# Mutations in a minibinder against glutaredoxin

The only tryptophan in the target sequence, a glutaredoxin from Gammaproteobacteria, lies in a helical surface that also carries leucines, a methionine and several charged residues. That surface is the site for a 93-residue minibinder. Every structure and every effect on binding described here is computed by a predictive model, not measured.

Target sequence: MARKIKIYSTASCPRCDKSKQLLTKWGISYHEVRVDQSQKGLKEMMKRTNNARSVPQIFLGDDHIGGLDELTEAHMDGDLDGIS

Starting binder: SLRIRRIANEVMRRLVDKIERVIEKRRREGLSEEEYEREALKVIAEVFDKIARKYGLSEEELKEVARLVMRALRAKFPGVGGAFVVYEYAMNR

At the start, binder helix 4 sets Tyr87 against the target's Trp26, Phe84 against its Leu22 and Leu68, and Ala83 against its Asp69. Binder helix 3 lays Met70 over target Thr72, Glu73 and Met76, while its Arg67, Arg71 and Arg74 pair with acidic target residues. Each variant is compared with the parent sequence, meaning the best design up to that point. Mutations are always in the binder.

Variant 1. In our computational screen, Phe84→Leu is predicted to weaken binding. The phenylalanine on helix 4 rests against target Lys18, Leu22 and Leu68, and its backbone hydrogen-bonds to target Asp69. With leucine, the binder cannot be placed reliably on the target. Leucine is also hydrophobic, so the loss suggests that this patch needs the reach or flat face of a ring.

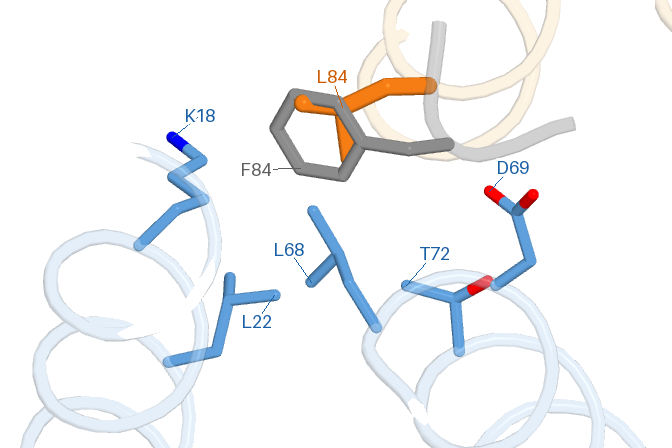
Phe84→Leu, with the old side chain in gray, the new one in orange, and target Lys18, Leu22, Leu68, Asp69 and Thr72 in blue. Throughout, dashed lines are the polar contacts of just the one model drawn; a bond that most other predictions lack is treated as absent in the text.

Variant 2. The Met70→Arg + Arg74→Asn variant should, by prediction, bind far less tightly than the parent sequence. On helix 3, Met70 covers target Thr72, Glu73 and Met76, and Arg74 forms salt bridges with target Glu70 and Glu73. No dependable complex emerges for the variant. Putting a charge at a packing position and removing one that pairs with two glutamates could both be costly.

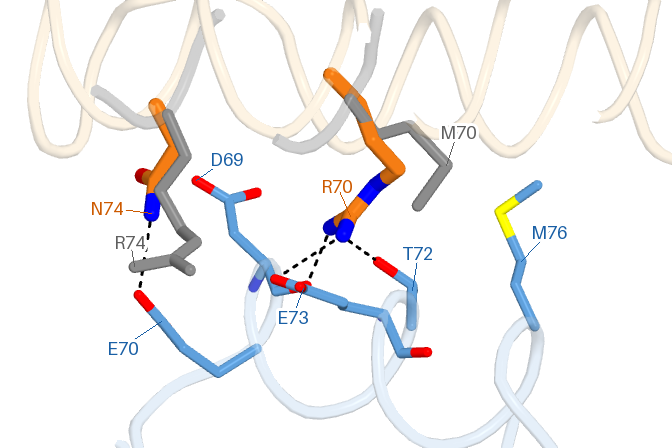
Met70→Arg + Arg74→Asn beside target Glu70, Thr72, Glu73 and Met76.

Variant 3. Judged against the parent sequence, Phe84→Gly + Tyr87→Arg confers greatly diminished predicted binding. Besides the Phe84 ring, this removes a tyrosine that hydrogen-bonds to target Trp26 and His75 and also lies against target Thr72 and Met76. The binding mode becomes uncertain. Helix 4 probably has too little nonpolar surface left, and glycine may loosen the helix itself.

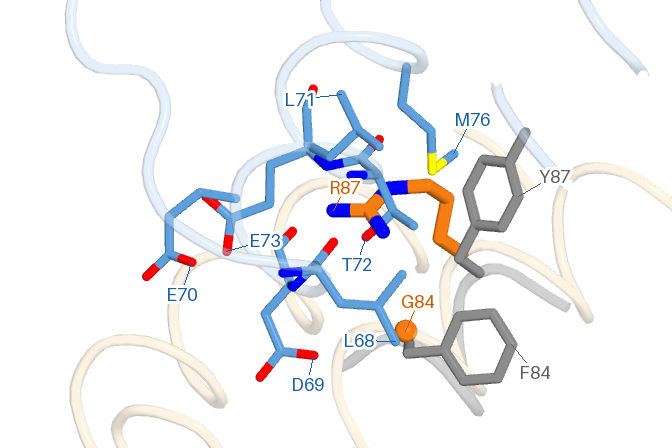
Phe84→Gly + Tyr87→Arg laid onto the earlier design's pose, with target Leu68, Asp69, Thr72 and Met76.

Variant 4. Bearing Ala90→Ile, the binder is predicted to bind much more strongly. Alanine at this helix 4 position makes no lasting contact, whereas isoleucine reaches target Met76. The larger nonpolar side chain plausibly extends the packing that binder Met70 and Tyr87 already provide around that methionine. Binder Val80 also gains a backbone hydrogen bond to target Arg15. This variant becomes the parent sequence.

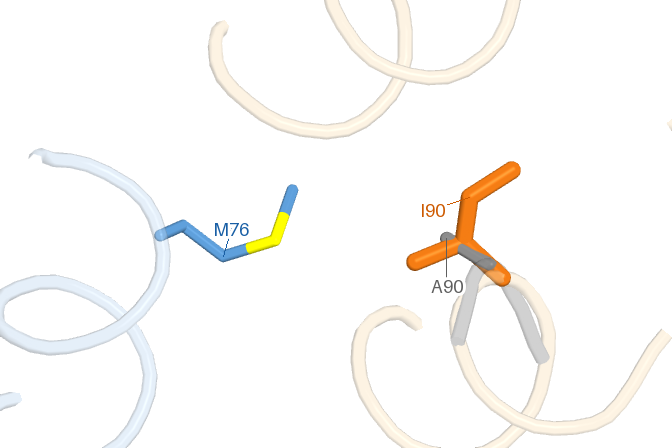
Ala90→Ile next to target Met76.

Variant 5. Ala83→Thr + Tyr87→Ala is predicted to weaken binding sharply. In the parent sequence, Ala83 sits against target Asp69 and Tyr87 spans target Trp26, Thr72, His75 and Met76. The variant has no trustworthy placement. Alanine cannot supply the tyrosine's ring or hydroxyl, and threonine may be cramped at position 83, but the two effects cannot be separated.

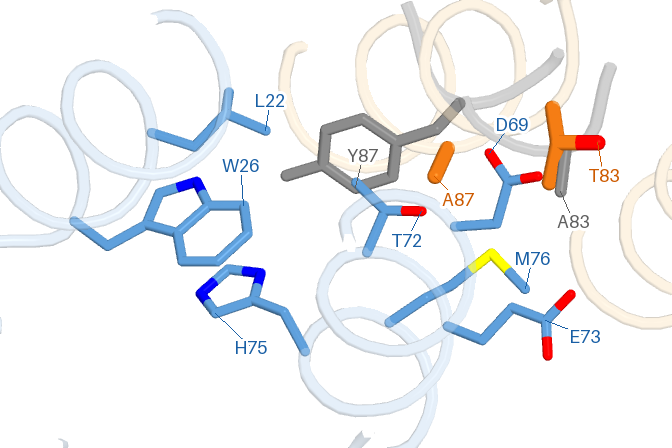
Ala83→Thr + Tyr87→Ala among target Trp26, Asp69, Thr72, His75 and Met76.

Variant 6. The Asn9→Asp + Phe84→Tyr variant is expected to bind more tightly than the parent sequence. Tyr84 keeps the phenylalanine's contacts with target Lys18, Leu22, Leu68 and Asp69, and adds packing against target Thr72. Position 9, on binder helix 1, has no stable contact before or after. The tyrosine is therefore the likelier cause, though it is not tested alone. Both mutations are carried forward.

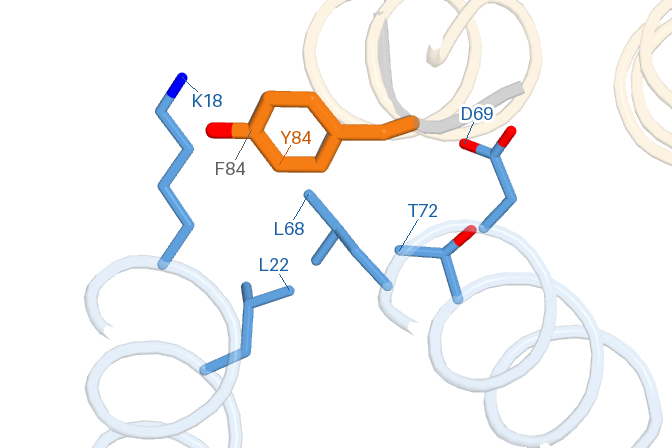
Phe84→Tyr with target Lys18, Leu22, Leu68, Asp69 and Thr72.

Variant 7. Relative to the parent sequence, Val80→Tyr + Tyr87→Ser confers much poorer modelled binding. Ser87 hydrogen-bonds to target Thr72 and still meets target Met76, but no longer reaches target Trp26 or His75. In the binder loop, Tyr80 loses the backbone bond to target Arg15, and binder Glu33 loses its salt bridge to that arginine. A new bridge from binder Glu88 to target Lys25 apparently does not compensate.

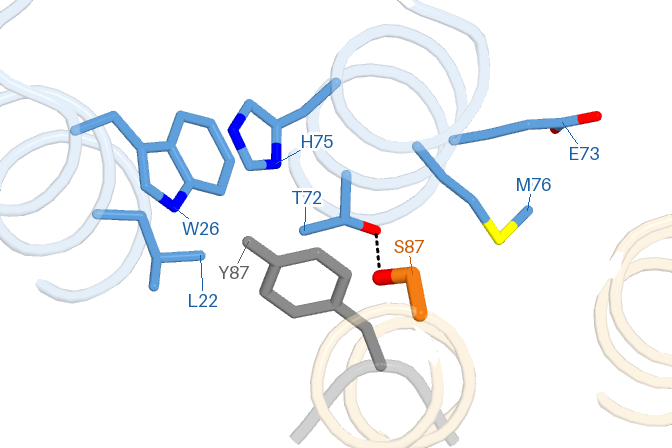
Tyr87→Ser near target Trp26, Thr72, His75 and Met76.

Variant 8. With Arg67→Lys + Tyr87→Thr, the binder is computed to bind far less strongly. Arg67 leans on target Met76 and forms a salt bridge with target Asp77, but the variant's contacts are too uncertain to read. Lysine preserves the charge, while threonine discards the ring that faces target Trp26 and His75, so suspicion falls mainly on position 87.

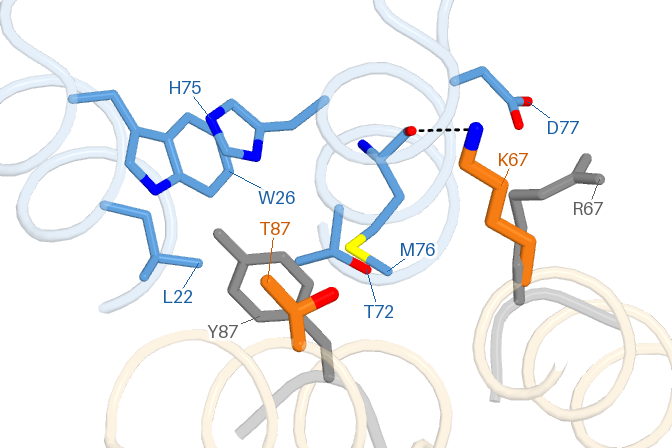
Arg67→Lys + Tyr87→Thr with target Trp26, His75, Met76 and Asp77.

Variant 9. In the screen, Met70→Val + Val80→Ser is predicted to weaken binding. Valine at 70 retains target Glu73 and Met76 but loses target Thr72, and binder Arg74 stops packing against that glutamate. Ser80 keeps the backbone bond to target Arg15 and, like binder Ala83, gains one to target Asp69. The added bonds may be outweighed by a poorer fit along helix 3.

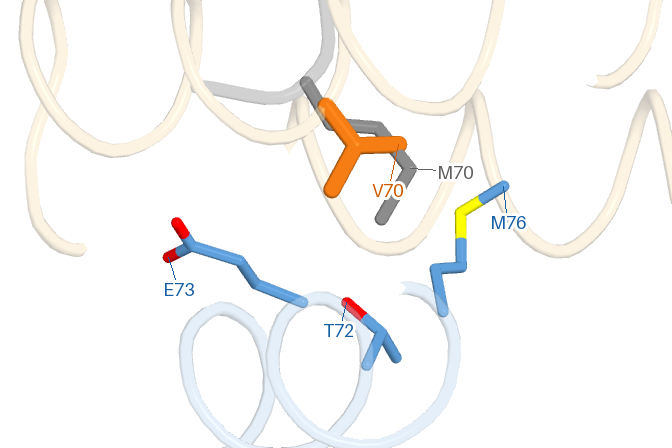
Met70→Val facing target Thr72, Glu73 and Met76.

Variant 10. The Met70→Leu variant is expected to bind about as well as the parent sequence. Leucine keeps target Glu73 but gives up target Thr72 and Met76. Elsewhere, binder Arg71 picks up packing on the same glutamate, and binder Tyr84 trades target Lys18 for target Arg15 and Asp69. The interface seems able to adjust around leucine, but the mutation is not kept.

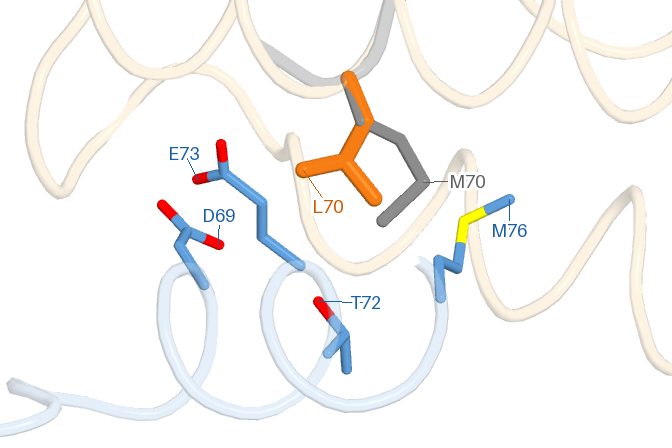
Met70→Leu with target Asp69, Thr72, Glu73 and Met76.

Variant 11. Compared with the parent sequence, Met70→Thr confers greatly reduced predicted binding. Threonine only grazes target Glu73 and Met76, where methionine packs, and misses target Thr72. The backbone bond from binder Gly79 to target Arg15 also disappears. A short, polar side chain that branches at its beta carbon probably suits neither this surface nor helix 3.

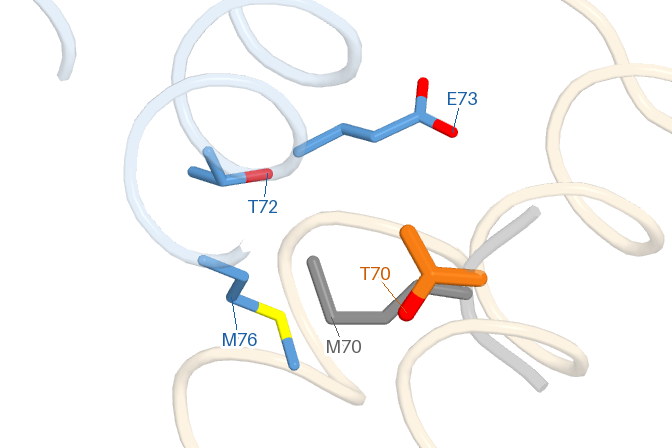
Met70→Thr beside target Thr72, Glu73 and Met76.

Variant 12. Carrying Met70→Ile, the binder is predicted to bind much less strongly. Isoleucine keeps target Glu73 and Met76 but loses target Thr72, and binder Val80 loses its bond to target Arg15. Contacts alone do not explain why it fares so differently from leucine. Isoleucine, valine and threonine all branch at the beta carbon, which suggests that bulk close to the helix backbone is the problem.

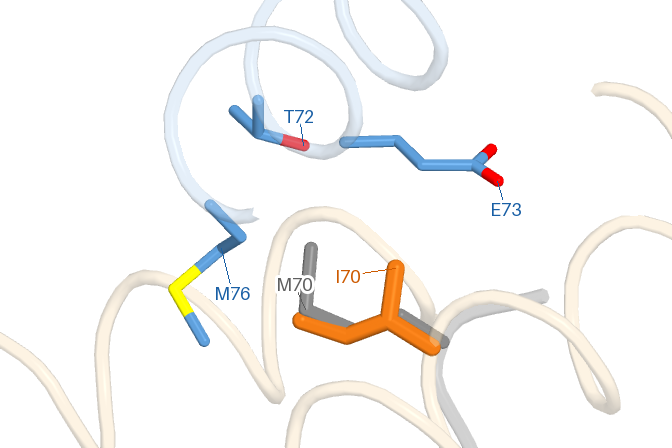
Met70→Ile near target Thr72, Glu73 and Met76.

Variant 13. Met70→Tyr + Gly82→His is predicted to weaken binding severely. A rigid ring replaces the flexible chain over target Thr72, Glu73 and Met76, and another replaces a helix 4 glycine that just brushes target Asp69. The model settles on no clear complex. Crowding at either position is a possible cause.

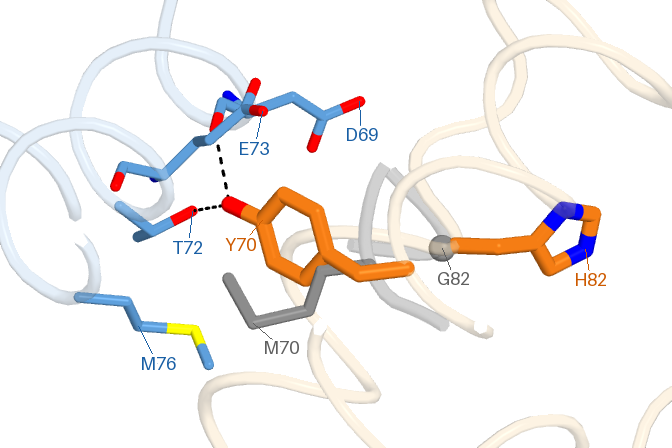
Met70→Tyr + Gly82→His with target Asp69, Thr72, Glu73 and Met76.

Variant 14. The Ala83→Ile + Tyr87→Gln variant should, as modelled, bind far less tightly than the parent sequence. Its position on the target is unresolved. Glutamine can form hydrogen bonds, but lacks the broad ring that Tyr87 presents to target Trp26, Thr72, His75 and Met76. Isoleucine may also be too large where Ala83 meets target Asp69.

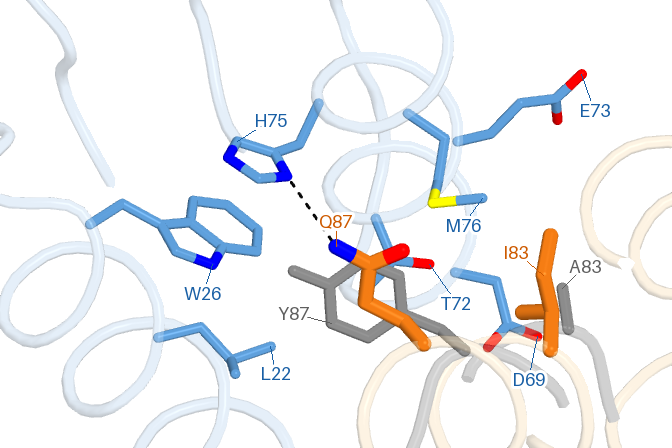
Ala83→Ile + Tyr87→Gln among target Trp26, Asp69, Thr72, His75 and Met76.

Variant 15. Judged against the parent sequence, Lys63→Ile + Gly82→Leu confers essentially no change in predicted binding. Before and after, position 63 on helix 3 only skims target Met76, and position 82 only skims target Asp69. Binder Ala83 gains a backbone bond to that aspartate, while binder Val80 loses its bond to target Arg15. Both mutated positions appear peripheral, and the parent sequence stays as it is.

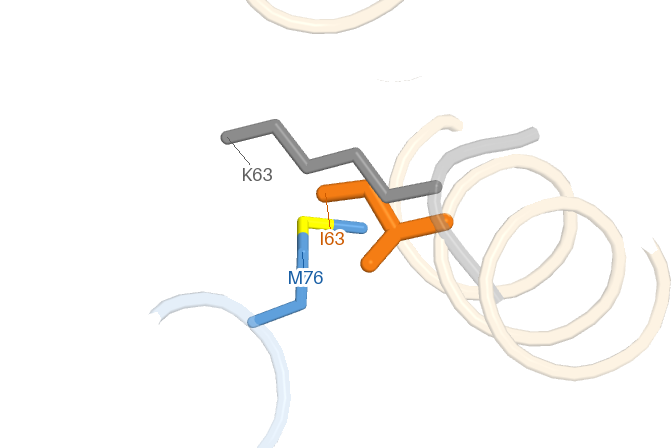
Lys63→Ile near target Met76.

Variant 16. Bearing Glu33→Ile + Arg67→Pro, the binder is expected to bind less strongly. Glu33 on helix 2 lies against target Pro14 and forms a salt bridge with target Arg15, which isoleucine hardly reaches. Binder Glu37 takes over that pairing. Pro67 still contacts target Met76 but cannot bridge to target Asp77. The lost charge pairs, or strain from proline in helix 3, could account for the decline.

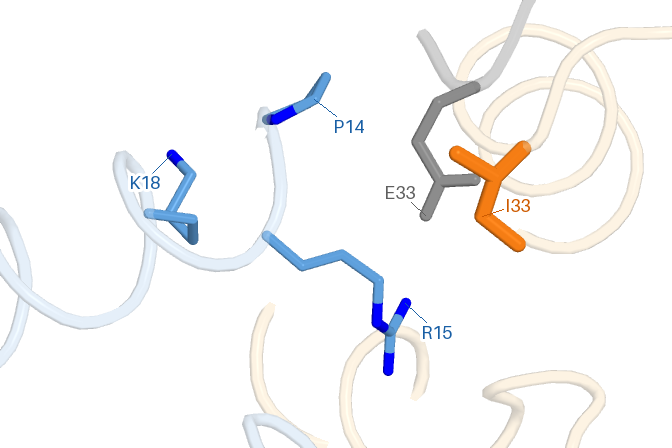
Glu33→Ile with target Pro14, Arg15 and Lys18.

Variant 17. In the screen, Gly81→Ser + Ala83→Tyr is predicted to weaken binding greatly. Both original residues meet target Asp69, the loop glycine through a backbone hydrogen bond and the alanine through packing. The variant yields no reliable arrangement. Tyrosine may not fit the space of a methyl group, or the loop may need a conformation that favors glycine.

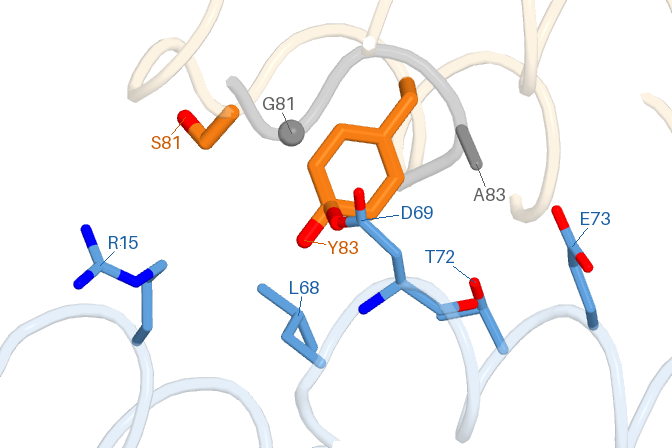
Gly81→Ser + Ala83→Tyr beside target Arg15, Leu68, Asp69 and Glu73.

Variant 18. The Val80→Glu + Gly82→Leu variant is expected to bind more tightly than the parent sequence. Glu80 has only a glancing contact with target Arg15 in place of valine's backbone bond, and Leu82, like the glycine, scarcely meets target Asp69. Binder Ala83 gains a backbone bond to that aspartate, but it does so in variant 15 without net benefit. The contacts leave the gain unexplained, though attraction between the new glutamate and the arginine is plausible. Both mutations are carried forward.

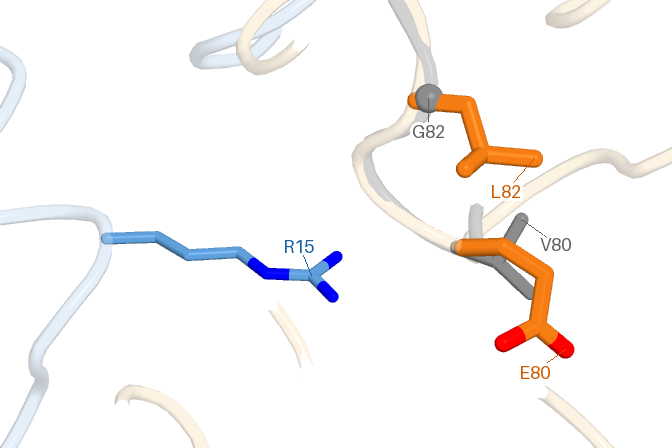
Val80→Glu + Gly82→Leu near target Arg15.

Variant 19. Relative to the parent sequence, Tyr84→Val confers greatly diminished predicted binding. Valine keeps only target Leu68, losing target Lys18, Leu22 and Thr72 and the backbone bond to target Asp69. Binder Glu33 and Gly79 also lose their bonds to target Arg15. Together with variant 1, this suggests that an aromatic ring is needed to span the patch.

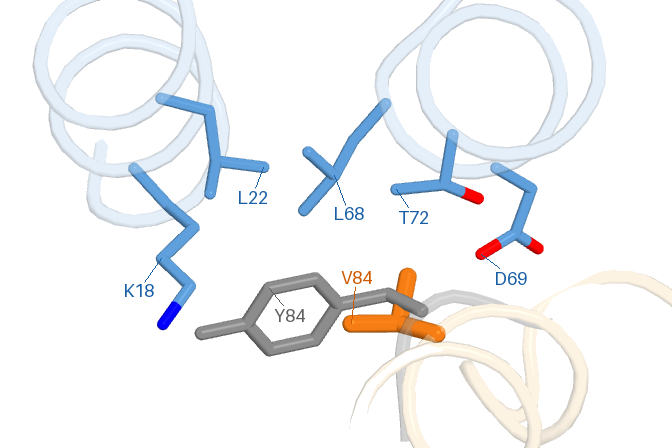
Tyr84→Val with target Lys18, Leu22, Leu68, Asp69 and Thr72.

The best design overall is variant 18, which carries Asn9→Asp + Val80→Glu + Gly82→Leu + Phe84→Tyr + Ala90→Ile. Its complex is modelled with confidence, and its predicted binding is far better than that of the starting binder.

Final binder: SLRIRRIADEVMRRLVDKIERVIEKRRREGLSEEEYEREALKVIAEVFDKIARKYGLSEEELKEVARLVMRALRAKFPGEGLAYVVYEYIMNR

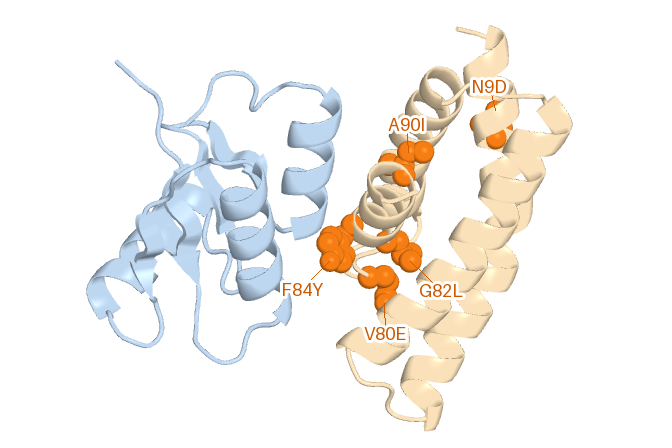
The whole final complex, with the target in pale blue, the binder in pale orange, and side chains that differ from the start as orange spheres.

Against this target, the predictions favor two aromatic residues and a nonpolar neighbor on binder helix 4. Tyr84 covers target Lys18, Leu22, Leu68 and Thr72. Tyr87 combines packing with hydrogen bonds to target Trp26 and His75, and every variant lacking it fares far worse, although each carries a second mutation. Ile90, against target Met76, is the one improvement traceable to a single mutation. On helix 3, position 70 does best with methionine or leucine.

Around this core, the favored design matches the target's charges. Binder Arg67, Arg71 and Arg74 face the acidic stretch of target Glu70, Glu73 and Asp77, while binder Glu33, Glu34 and Glu37 face target Arg15 and Lys18. Binder positions 63, 80 and 82 appear to leave room for change.

The predictions disfavor smaller aliphatic side chains at binder position 84 and beta-branched ones at 70. On the weaker evidence of paired mutations, they also disfavor replacing Tyr87, enlarging Gly81 or Ala83 beside target Asp69, and removing the binder's salt-bridging residues.